# Reshaping a helical minibinder against a bacterial cupin

A phenylalanine on a β-strand marked this site on a bacterial cupin, sharing the surface with glutamates, lysines and loops bearing further aromatic rings. Facing it was an 82-residue helical minibinder.

Target sequence: MIEKYNIFDEIPIDKNQEIFFEIFKNEKIKIEKIVSNGQKSPENFWYEQEKSEYILLLEGFAILQFEDFEVELKKGDCLNIKAFQKHRVKFTSLDEPTIWFAVFY

Starting binder: NEEEIEEMKKEIKELFSEMMNLVNEMIELTDDEELKEAYEMMYYFVVYKYRYMDDSEVEEVLEYAKAMLEYLKAAKKELEAQ

Predicted starting complex, target first:
């Protein structure tokens, strides 16, 4: 069966938390939509997951912090975070939703 | 089965909202910036477990989330008593 999903369906506005949607999953990959509304990770909290993560920013603006540098992301920007590479969300836009498309592989 | 796993995932996500609401109330009860960050980190640790779990871990993560919520409720009562 073919199941169509529009990423821009379900864009919740929640000022207290990011909202995570599992879009697709099989034995090899997981695809996640994240909607941020101004959230950022605590300064001493670092993601360091075992899986690599390919990110596309579909809407909004964000700053990702790595151990030695930061990356600004705007609509259309893509990047790959390697397995175990420490990163955190330093900033997400306060005035518009930030919509992330992430593939864990 | 798959239906039970999806129900547990939904339950964990409902706990996220409850935990974050609780954390937001608690950070208004103290001026200790390190304590505020600690409560936020507790929320993020549960989010981290949820995002990177496989289906075989869903029940374990649900129990962890429930335990964390109960811890935060108890911690809030202690803050209110001060």
């Amino acid at each position: 069966m073919i199941e169509k999903y529009n990423i821009f369906d379900e864009i919740p506005i929640d000022k207290n938390q990011e909202i995570f949607f599992e879009i697709f999953k099989n034995e090899k990959i997981k695809i996640e939509k994240i909607v941020s509304n101004g959230q950022k990770s605590p300064e001493n909290f670092w993601y360091e997951q075992e899986k690599s993560e390919y990110i596309l920013l579909l809407e909004g603006f964000a700053i990702l912090q790595f151990e030695d540098f930061e990356v600004e992301l705007k609509k259309g920007d893509c990047l790959n975070i390697k397995a175990f590479q420490k990163h955190r969300v330093k900033f997400t836009s306060l005035d518009e939703p930030t919509i992330w498309f992430a593939v864990f592989y | 089965n798959e239906e039970e796993i999806e129900e547990m995932k939904k339950e964990i996500k409902e706990l996220f909202s409850e935990m974050m609401n609780l954390v937001n109330e608690m950070i208004e009860l103290t001026d200790d910036e390190e304590l505020k960050e600690a409560y936020e980190m507790m929320y993020y640790f549960v989010v981290y477990k949820y995002r990177y779990m496989d289906d075989s871990e869903v029940e374990e993560v649900l129990e962890y989330a429930k335990a964390m919520l109960e811890y935060l409720k108890a911690a809030k009562k202690e803050l209110e008593a001060q």

Every structure and binding outcome here came from computation, with nothing measured.

The binder's first helix ran past target Asn16, Gln17, Phe20 and Glu22. Its second met the target loop spanning Lys40 to Gln49 and reached the strand residues Glu32, Glu53 and Phe104. Each round applied substitutions to the parent, the leading design at that point, beginning with the starting binder.

## Round 1: E6A/R51A

E6A/R51A severely underperformed the parent in silico, with no reliable binding mode. Binder Glu6 had sat near the like-charged target Glu22, so removing it might have eased repulsion. Arg51, on the second helix, had rested against target Phe20, formed salt bridges with Glu32 and Glu53, and hydrogen-bonded to Tyr47. Alanine could supply neither that reach nor that charge.

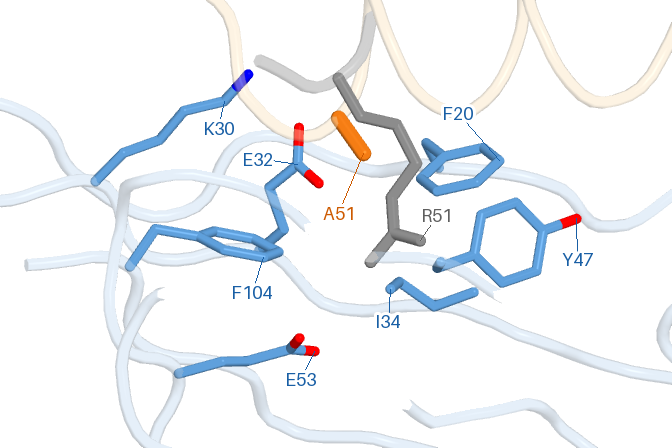
R51A is shown near target Phe20, Glu32 and Glu53, with the old side chain gray, the new one orange and target residues blue. Throughout, dashed lines are the polar contacts of just the one model drawn; the discussion ignores those that don't recur across predictions.

## Round 2: K9H/R51A

The predicted effect of K9H/R51A was strongly negative, and the complex was again uncertain. Binder Lys9 had paired with target Glu22, a salt bridge that a mostly neutral histidine would struggle to keep. Because both rounds shared R51A, the missing arginine was the likelier cause, although it was never changed alone.

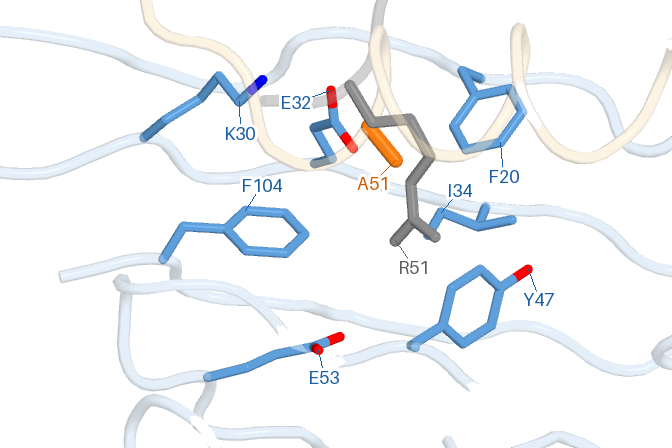
R51A is shown among target Lys30, Glu32, Tyr47 and Glu53.

## Round 3: E40F/Y44L/R51I/Y52M

E40F/Y44L/R51I/Y52M underperformed by a wide margin in silico and could not be placed with confidence. Binder Glu40 had only grazed target Pro42, but Tyr44 had covered Ser41, Pro42 and Phe45, and Tyr52 had lain against target Tyr47, Gln49 and Phe104. Losing both rings together with the charge of Arg51 left several possible culprits.

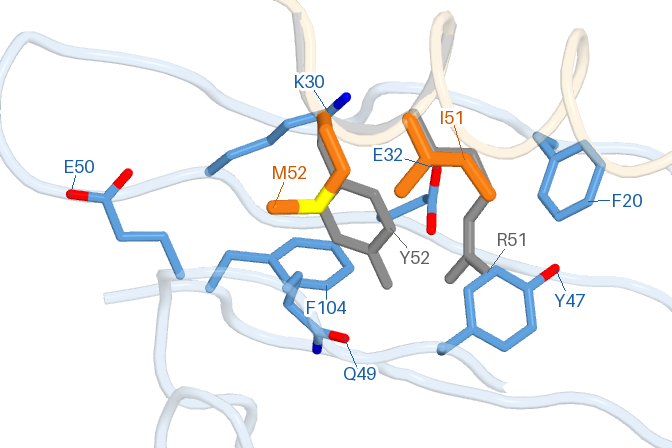
R51I and Y52M, laid onto the parent's pose, are shown near target Glu32, Tyr47, Gln49 and Phe104.

## Round 4: E37P/F45V

With E37P/F45V, the predicted effect was neutral, and the parent was retained. Binder Glu37 lost its hydrogen bonds to target Asn44, and Val45 only brushed the target's own Phe45. New packing of binder Glu40 against target Pro42, and of binder Tyr48 against target Gln49, may have compensated. Neither original side chain appeared essential.

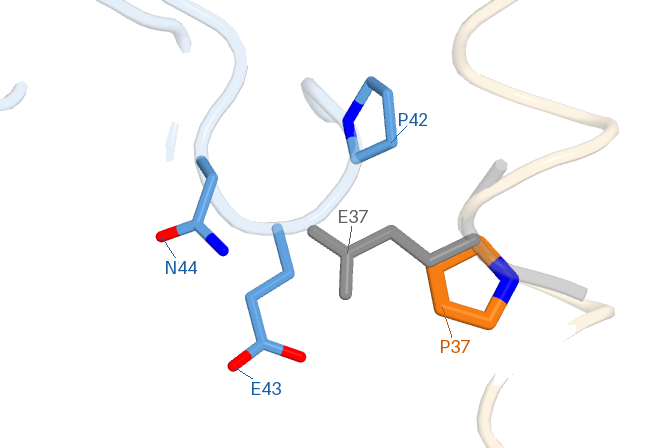
E37P is shown beside target Pro42, Glu43 and Asn44.

## Round 5: N21H/M41L

N21H/M41L underperformed in silico. Binder Asn21 had lightly touched target Asn16, whereas histidine found no lasting partner. Leu41 met the same target residues as methionine had, namely Pro42, Asn44 and Phe45. Such similar contacts did not explain the decline.

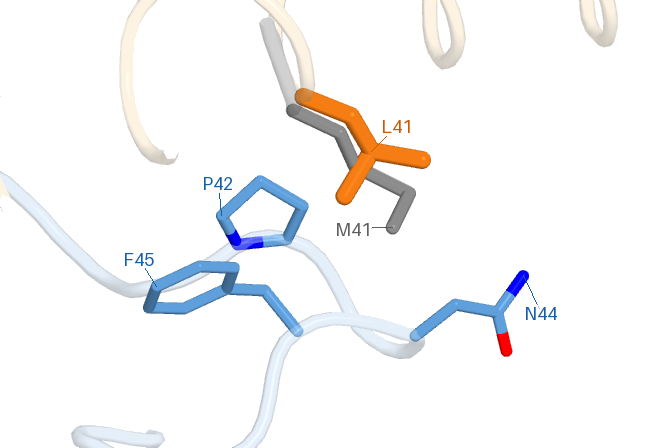
M41L is shown against target Pro42, Asn44 and Phe45.

## Round 6: E37S/M41I/Y43L/F45I

For E37S/M41I/Y43L/F45I, the predicted effect was negative. Binder Ser37 lacked glutamate's hydrogen bonds to target Asn44, and Leu43 lacked tyrosine's bond to Gln17. The binder's Ile41 and Ile45 merely skimmed the target loop. Since round 4 had tolerated changes at 37 and 45, the accumulated losses may have mattered more than any one.

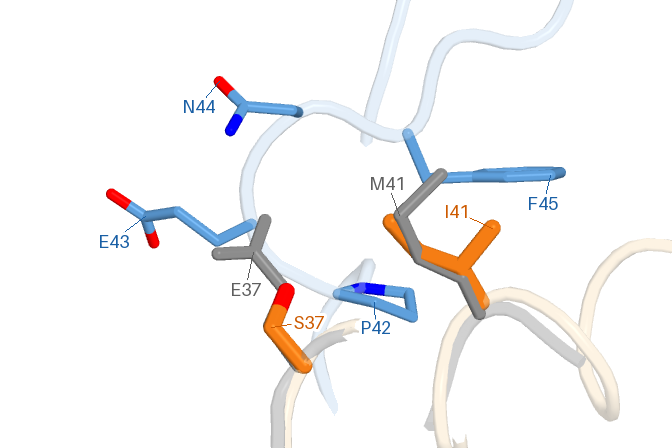
M41I and E37S are shown along target Pro42, Glu43, Asn44 and Phe45.

## Round 7: E40D/Y44W

E40D/Y44W outperformed the parent in silico and took its place. Binder Trp44 gave up tyrosine's hydrogen bond to the backbone of target Lys40 but spread across Lys40, Ser41, Pro42, Phe45 and Tyr47. Binder Asp40 settled against target Pro42, and binder Phe16 gained contact with target Phe20. The broad indole plausibly suited a loop rich in rings, though its contribution could not be separated from that of Asp40.

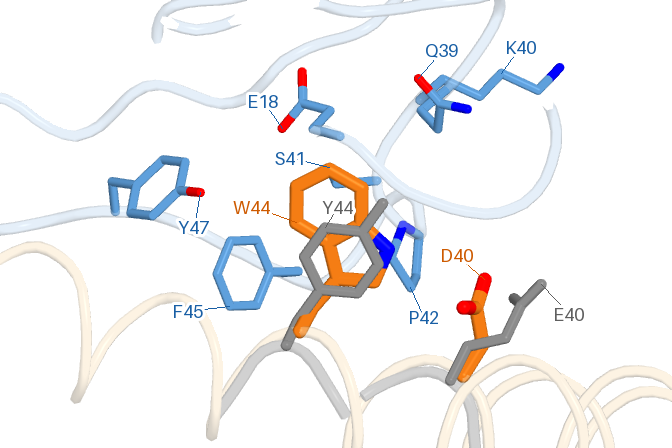
Y44W and E40D are shown with target Lys40, Ser41, Pro42, Phe45 and Tyr47.

## Round 8: K9R/M20H

K9R/M20H fell far behind the new parent in silico, yielding no trustworthy complex. Binder Lys9 had paired with target Glu22, and Met20 had leaned on Asn16. Arginine preserved the charge at 9, while histidine put a rigid ring in place of a flexible chain at 20. The earlier contacts did not account for so large a drop.

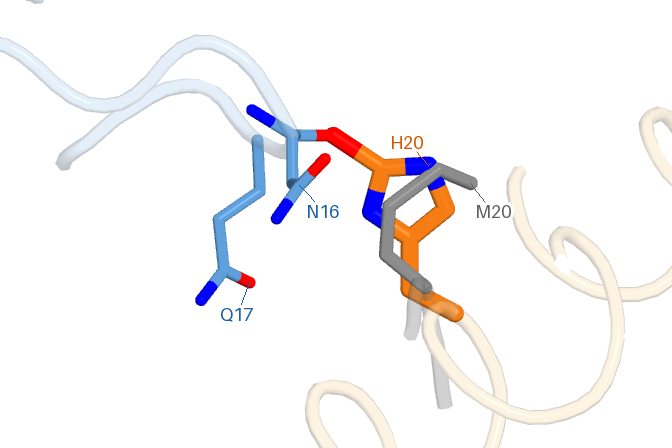
M20H is shown near target Asn16 and Gln17.

## Round 9: M41F/R51S

M41F/R51S had a strongly negative predicted effect, leaving the binding mode unresolved. Binder Ser51 was too short and uncharged to bridge target Glu32 and Glu53, echoing the earlier replacements of Arg51. Binder Phe41 also introduced bulk where methionine had met target Pro42, Asn44 and Phe45, so the blame may have been shared.

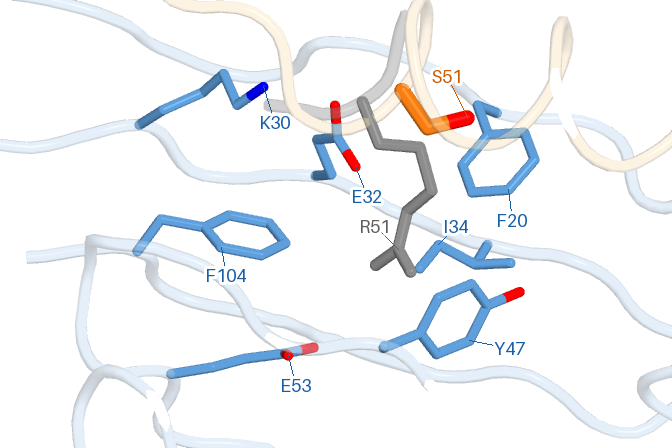
R51S is shown among target Phe20, Glu32, Tyr47 and Glu53.

## Round 10: M20V/D40N/Y50I/Y52L

In silico, M20V/D40N/Y50I/Y52L underperformed badly, with no dependable placement. In the parent, binder Tyr52 had combined packing against target Tyr47, Gln49 and Phe104 with hydrogen bonds to Gln49 and Glu53. Leucine offered neither ring nor hydroxyl. The other substitutions altered more limited contacts around target Asn16, Pro42 and Phe20, making Y52L a reasonable suspect.

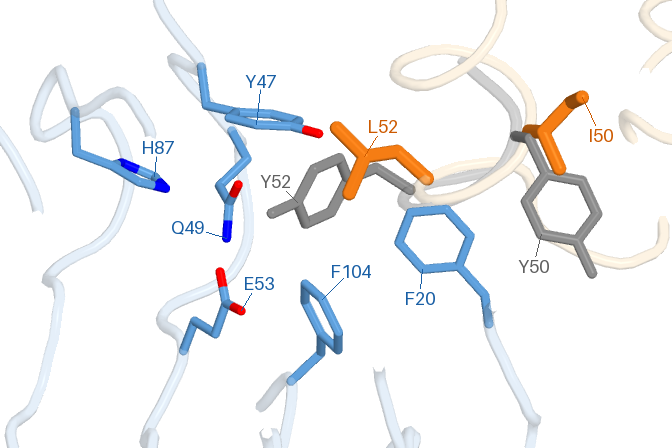
Y52L and Y50I are shown near target Phe20, Tyr47, Gln49, Glu53 and Phe104.

## Round 11: V47A/Y52A

The predicted effect of V47A/Y52A was sharply negative, and no credible pose emerged. Binder Val47 had rested on target Phe20, while Tyr52 had sat between target Tyr47 and Phe104. Trimming both to methyl groups probably left these aromatic surfaces poorly covered.

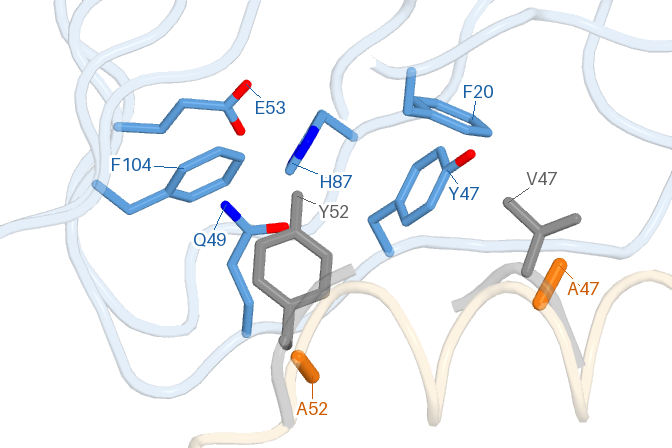
Y52A and V47A are shown with target Phe20, Tyr47, Glu53 and Phe104.

## Round 12: F16L/V47L

F16L/V47L, though chemically modest, greatly underperformed in silico. Binder Leu47 still touched target Phe20, but Leu16 lost that contact and only grazed Gln17. Binder Arg51 also lost its salt bridge to target Glu53 and its packing against Glu32. A changed fit around Phe20 may have disturbed the neighboring charged contacts.

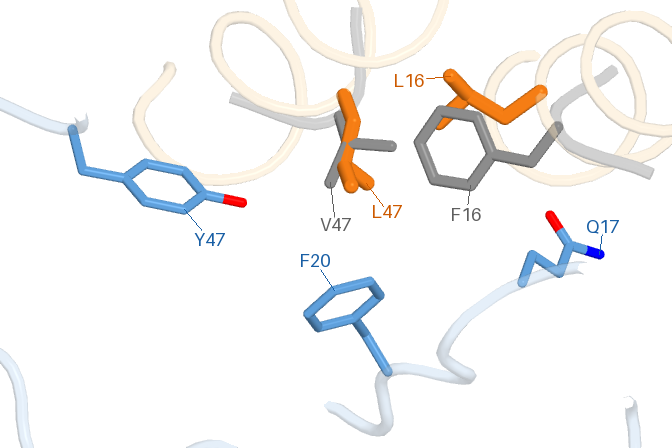
V47L and F16L are shown around target Gln17, Phe20 and Tyr47.

## Round 13: M20R/V47I

The predicted effect of M20R/V47I was positive, and this variant became the parent. Binder Arg20 stayed against target Asn16 and Ile47 against Phe20, while binder Asn24 lost its hydrogen bond to Asn16. The contacts alone did not explain the gain. One possibility was that isoleucine added nonpolar surface while keeping valine's β-branched shape, which leucine lacked.

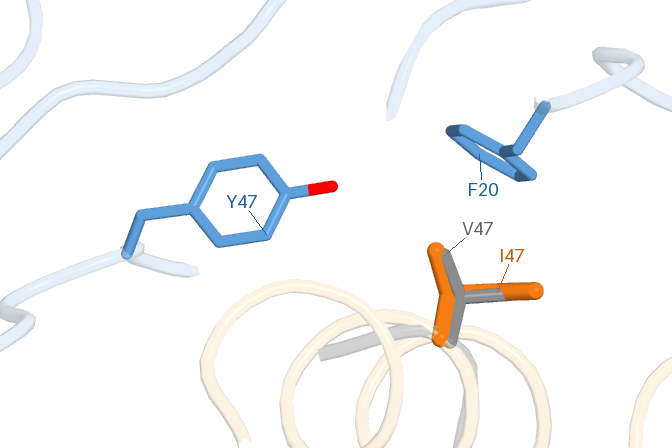
V47I is shown beside target Phe20 and Tyr47.

## Round 14: M41I/R51K

M41I/R51K underperformed the parent in silico. Binder Ile41 kept methionine's partners. Lys51 lay against target Phe20, Tyr47 and Phe104 and retained the backbone hydrogen bond to Lys30, but formed no salt bridge with Glu32 or Glu53. Positive charge alone therefore seemed insufficient, perhaps because arginine's forked guanidinium could engage both carboxylates at once.

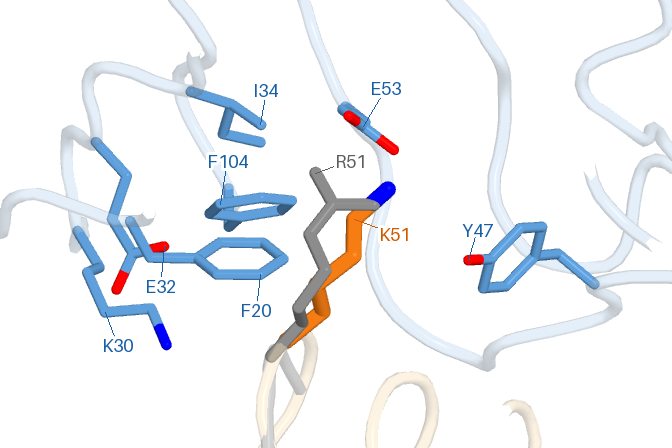
R51K is shown among target Phe20, Glu32, Tyr47, Glu53 and Phe104.

## Round 15: F45Y/Y52K

F45Y/Y52K carried a negative predicted effect. Binder Tyr45 still met target Phe45, but Lys52 held no persistent contact, despite the nearby acidic target Glu53. Binder Tyr48 also lost its hold on target Gln49. The result suggested that a flexible cation could not replace tyrosine's flat ring and hydroxyl at 52.

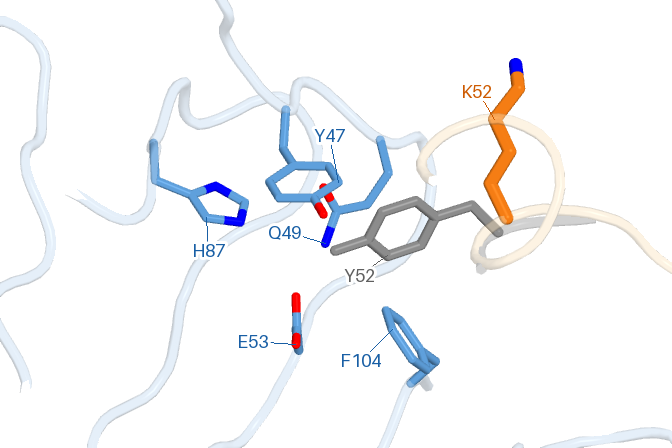
Y52K is shown near target Tyr47, Gln49, Glu53 and Phe104.

## Round 16: F16M/M26I/M41V/Y48G

F16M/M26I/M41V/Y48G outperformed in silico and was carried forward as the parent. Binder Met16 kept contact with target Phe20, Val41 retained Pro42 and Asn44 but not Phe45, and position 26 remained without a stable target partner. Gly48 surrendered tyrosine's packing and hydrogen bonds along the target loop.

Meanwhile, binder Arg20 gained packing against target Gln17, Tyr50 against Phe20, and Arg51 against Tyr47. Removing bulk may have let the helices seat better, but no single substitution could be credited.

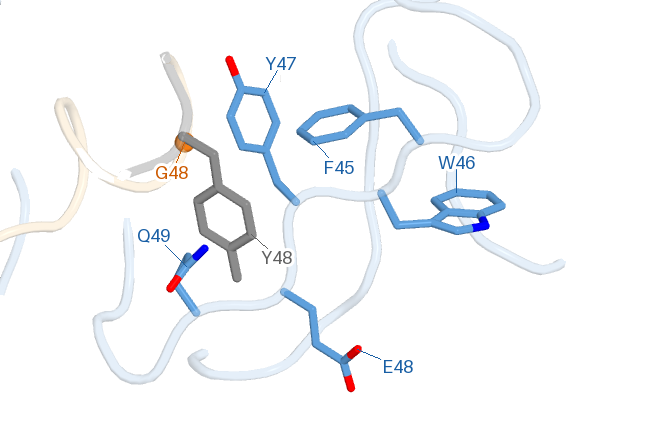
Y48G is shown beside target Phe45, Tyr47, Glu48 and Gln49.

## Round 17: D40P/F45S/Y50R/Y52R

For D40P/F45S/Y50R/Y52R, the predicted effect was heavily negative, with no convincing complex. The binder lost the rings that had met target Phe45, Phe20 and the Tyr47/Phe104 patch, along with the Tyr52 hydroxyl that had bonded to target Glu53 and His87. Proline at 40 may also have strained the second helix.

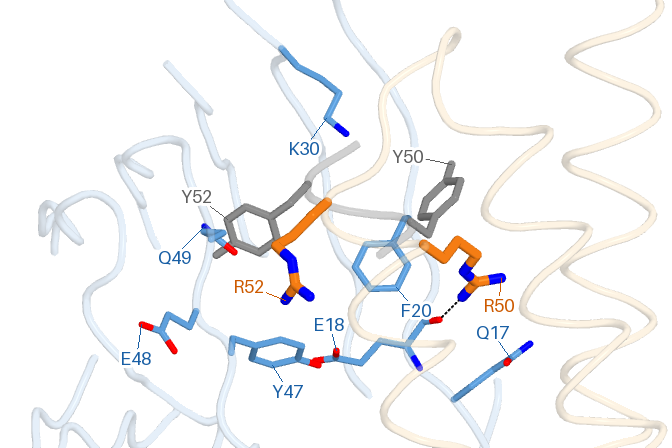
Y52R and Y50R are shown near target Phe20, Lys30, Tyr47 and Gln49.

## Round 18: E2W/K13I/E37S/R51Y

E2W/K13I/E37S/R51Y underperformed steeply in silico. Binder Trp2 found no steady partner, Ile13 lost lysine's hydrogen bond to the backbone of target Phe20, and Ser37 kept only a hydrogen bond to Asn44. Binder Tyr51 fitted against target Phe20, Ile34 and Phe104 and hydrogen-bonded to Glu53, but could form no salt bridges. Filling that space apparently did not offset the lost polar contacts.

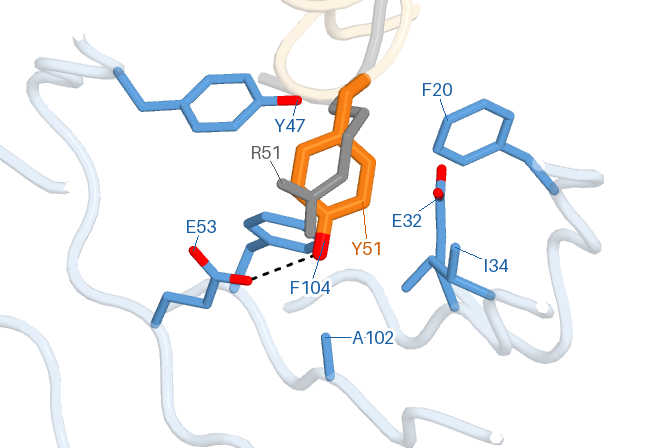
R51Y is shown among target Phe20, Glu32, Ile34, Glu53 and Phe104.

## What the target favored

The best design came from round 16 and combined F16M/M20R/M26I/E40D/M41V/Y44W/V47I/Y48G. It far outperformed the starting binder in silico, with a confidently predicted interface.

Final binder: NEEEIEEMKKEIKELMSEMRNLVNEIIELTDDEELKEAYDVMYWFVIGKYRYMDDSEVEEVLEYAKAMLEYLKAAKKELEAQ

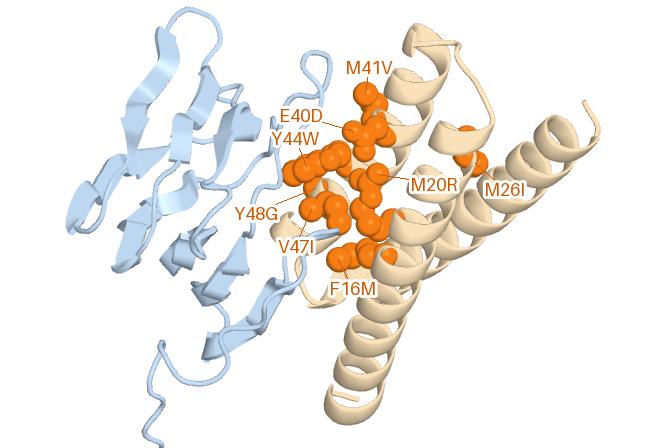
The final complex is shown with the target pale blue, the binder pale orange and side chains that differ from the start as orange spheres.

The predictions favored arginine at binder position 51, pairing with target Glu32 and Glu53, and tyrosine at 52, lying against target Tyr47 and Phe104 while bonding to Glu53 and His87. Every variant that replaced either underperformed, although each carried other changes too.

Around target Phe20, they favored nonpolar cover from binder Met16, β-branched Ile47 and the ring of Tyr50. Over the target's Pro42 loop, they favored a broad aromatic, Trp44, accompanied by compact Asp40 and Val41, while position 48 needed no side chain. At the rim, the best design kept binder Lys9 and Asp55 opposite target Glu22 and Lys25, and Arg20 against target Asn16 and Gln17.

The changes to avoid, by these predictions, were replacing Arg51, even with lysine, exchanging Tyr52 for aliphatic or cationic residues, and loosening the fit around target Phe20.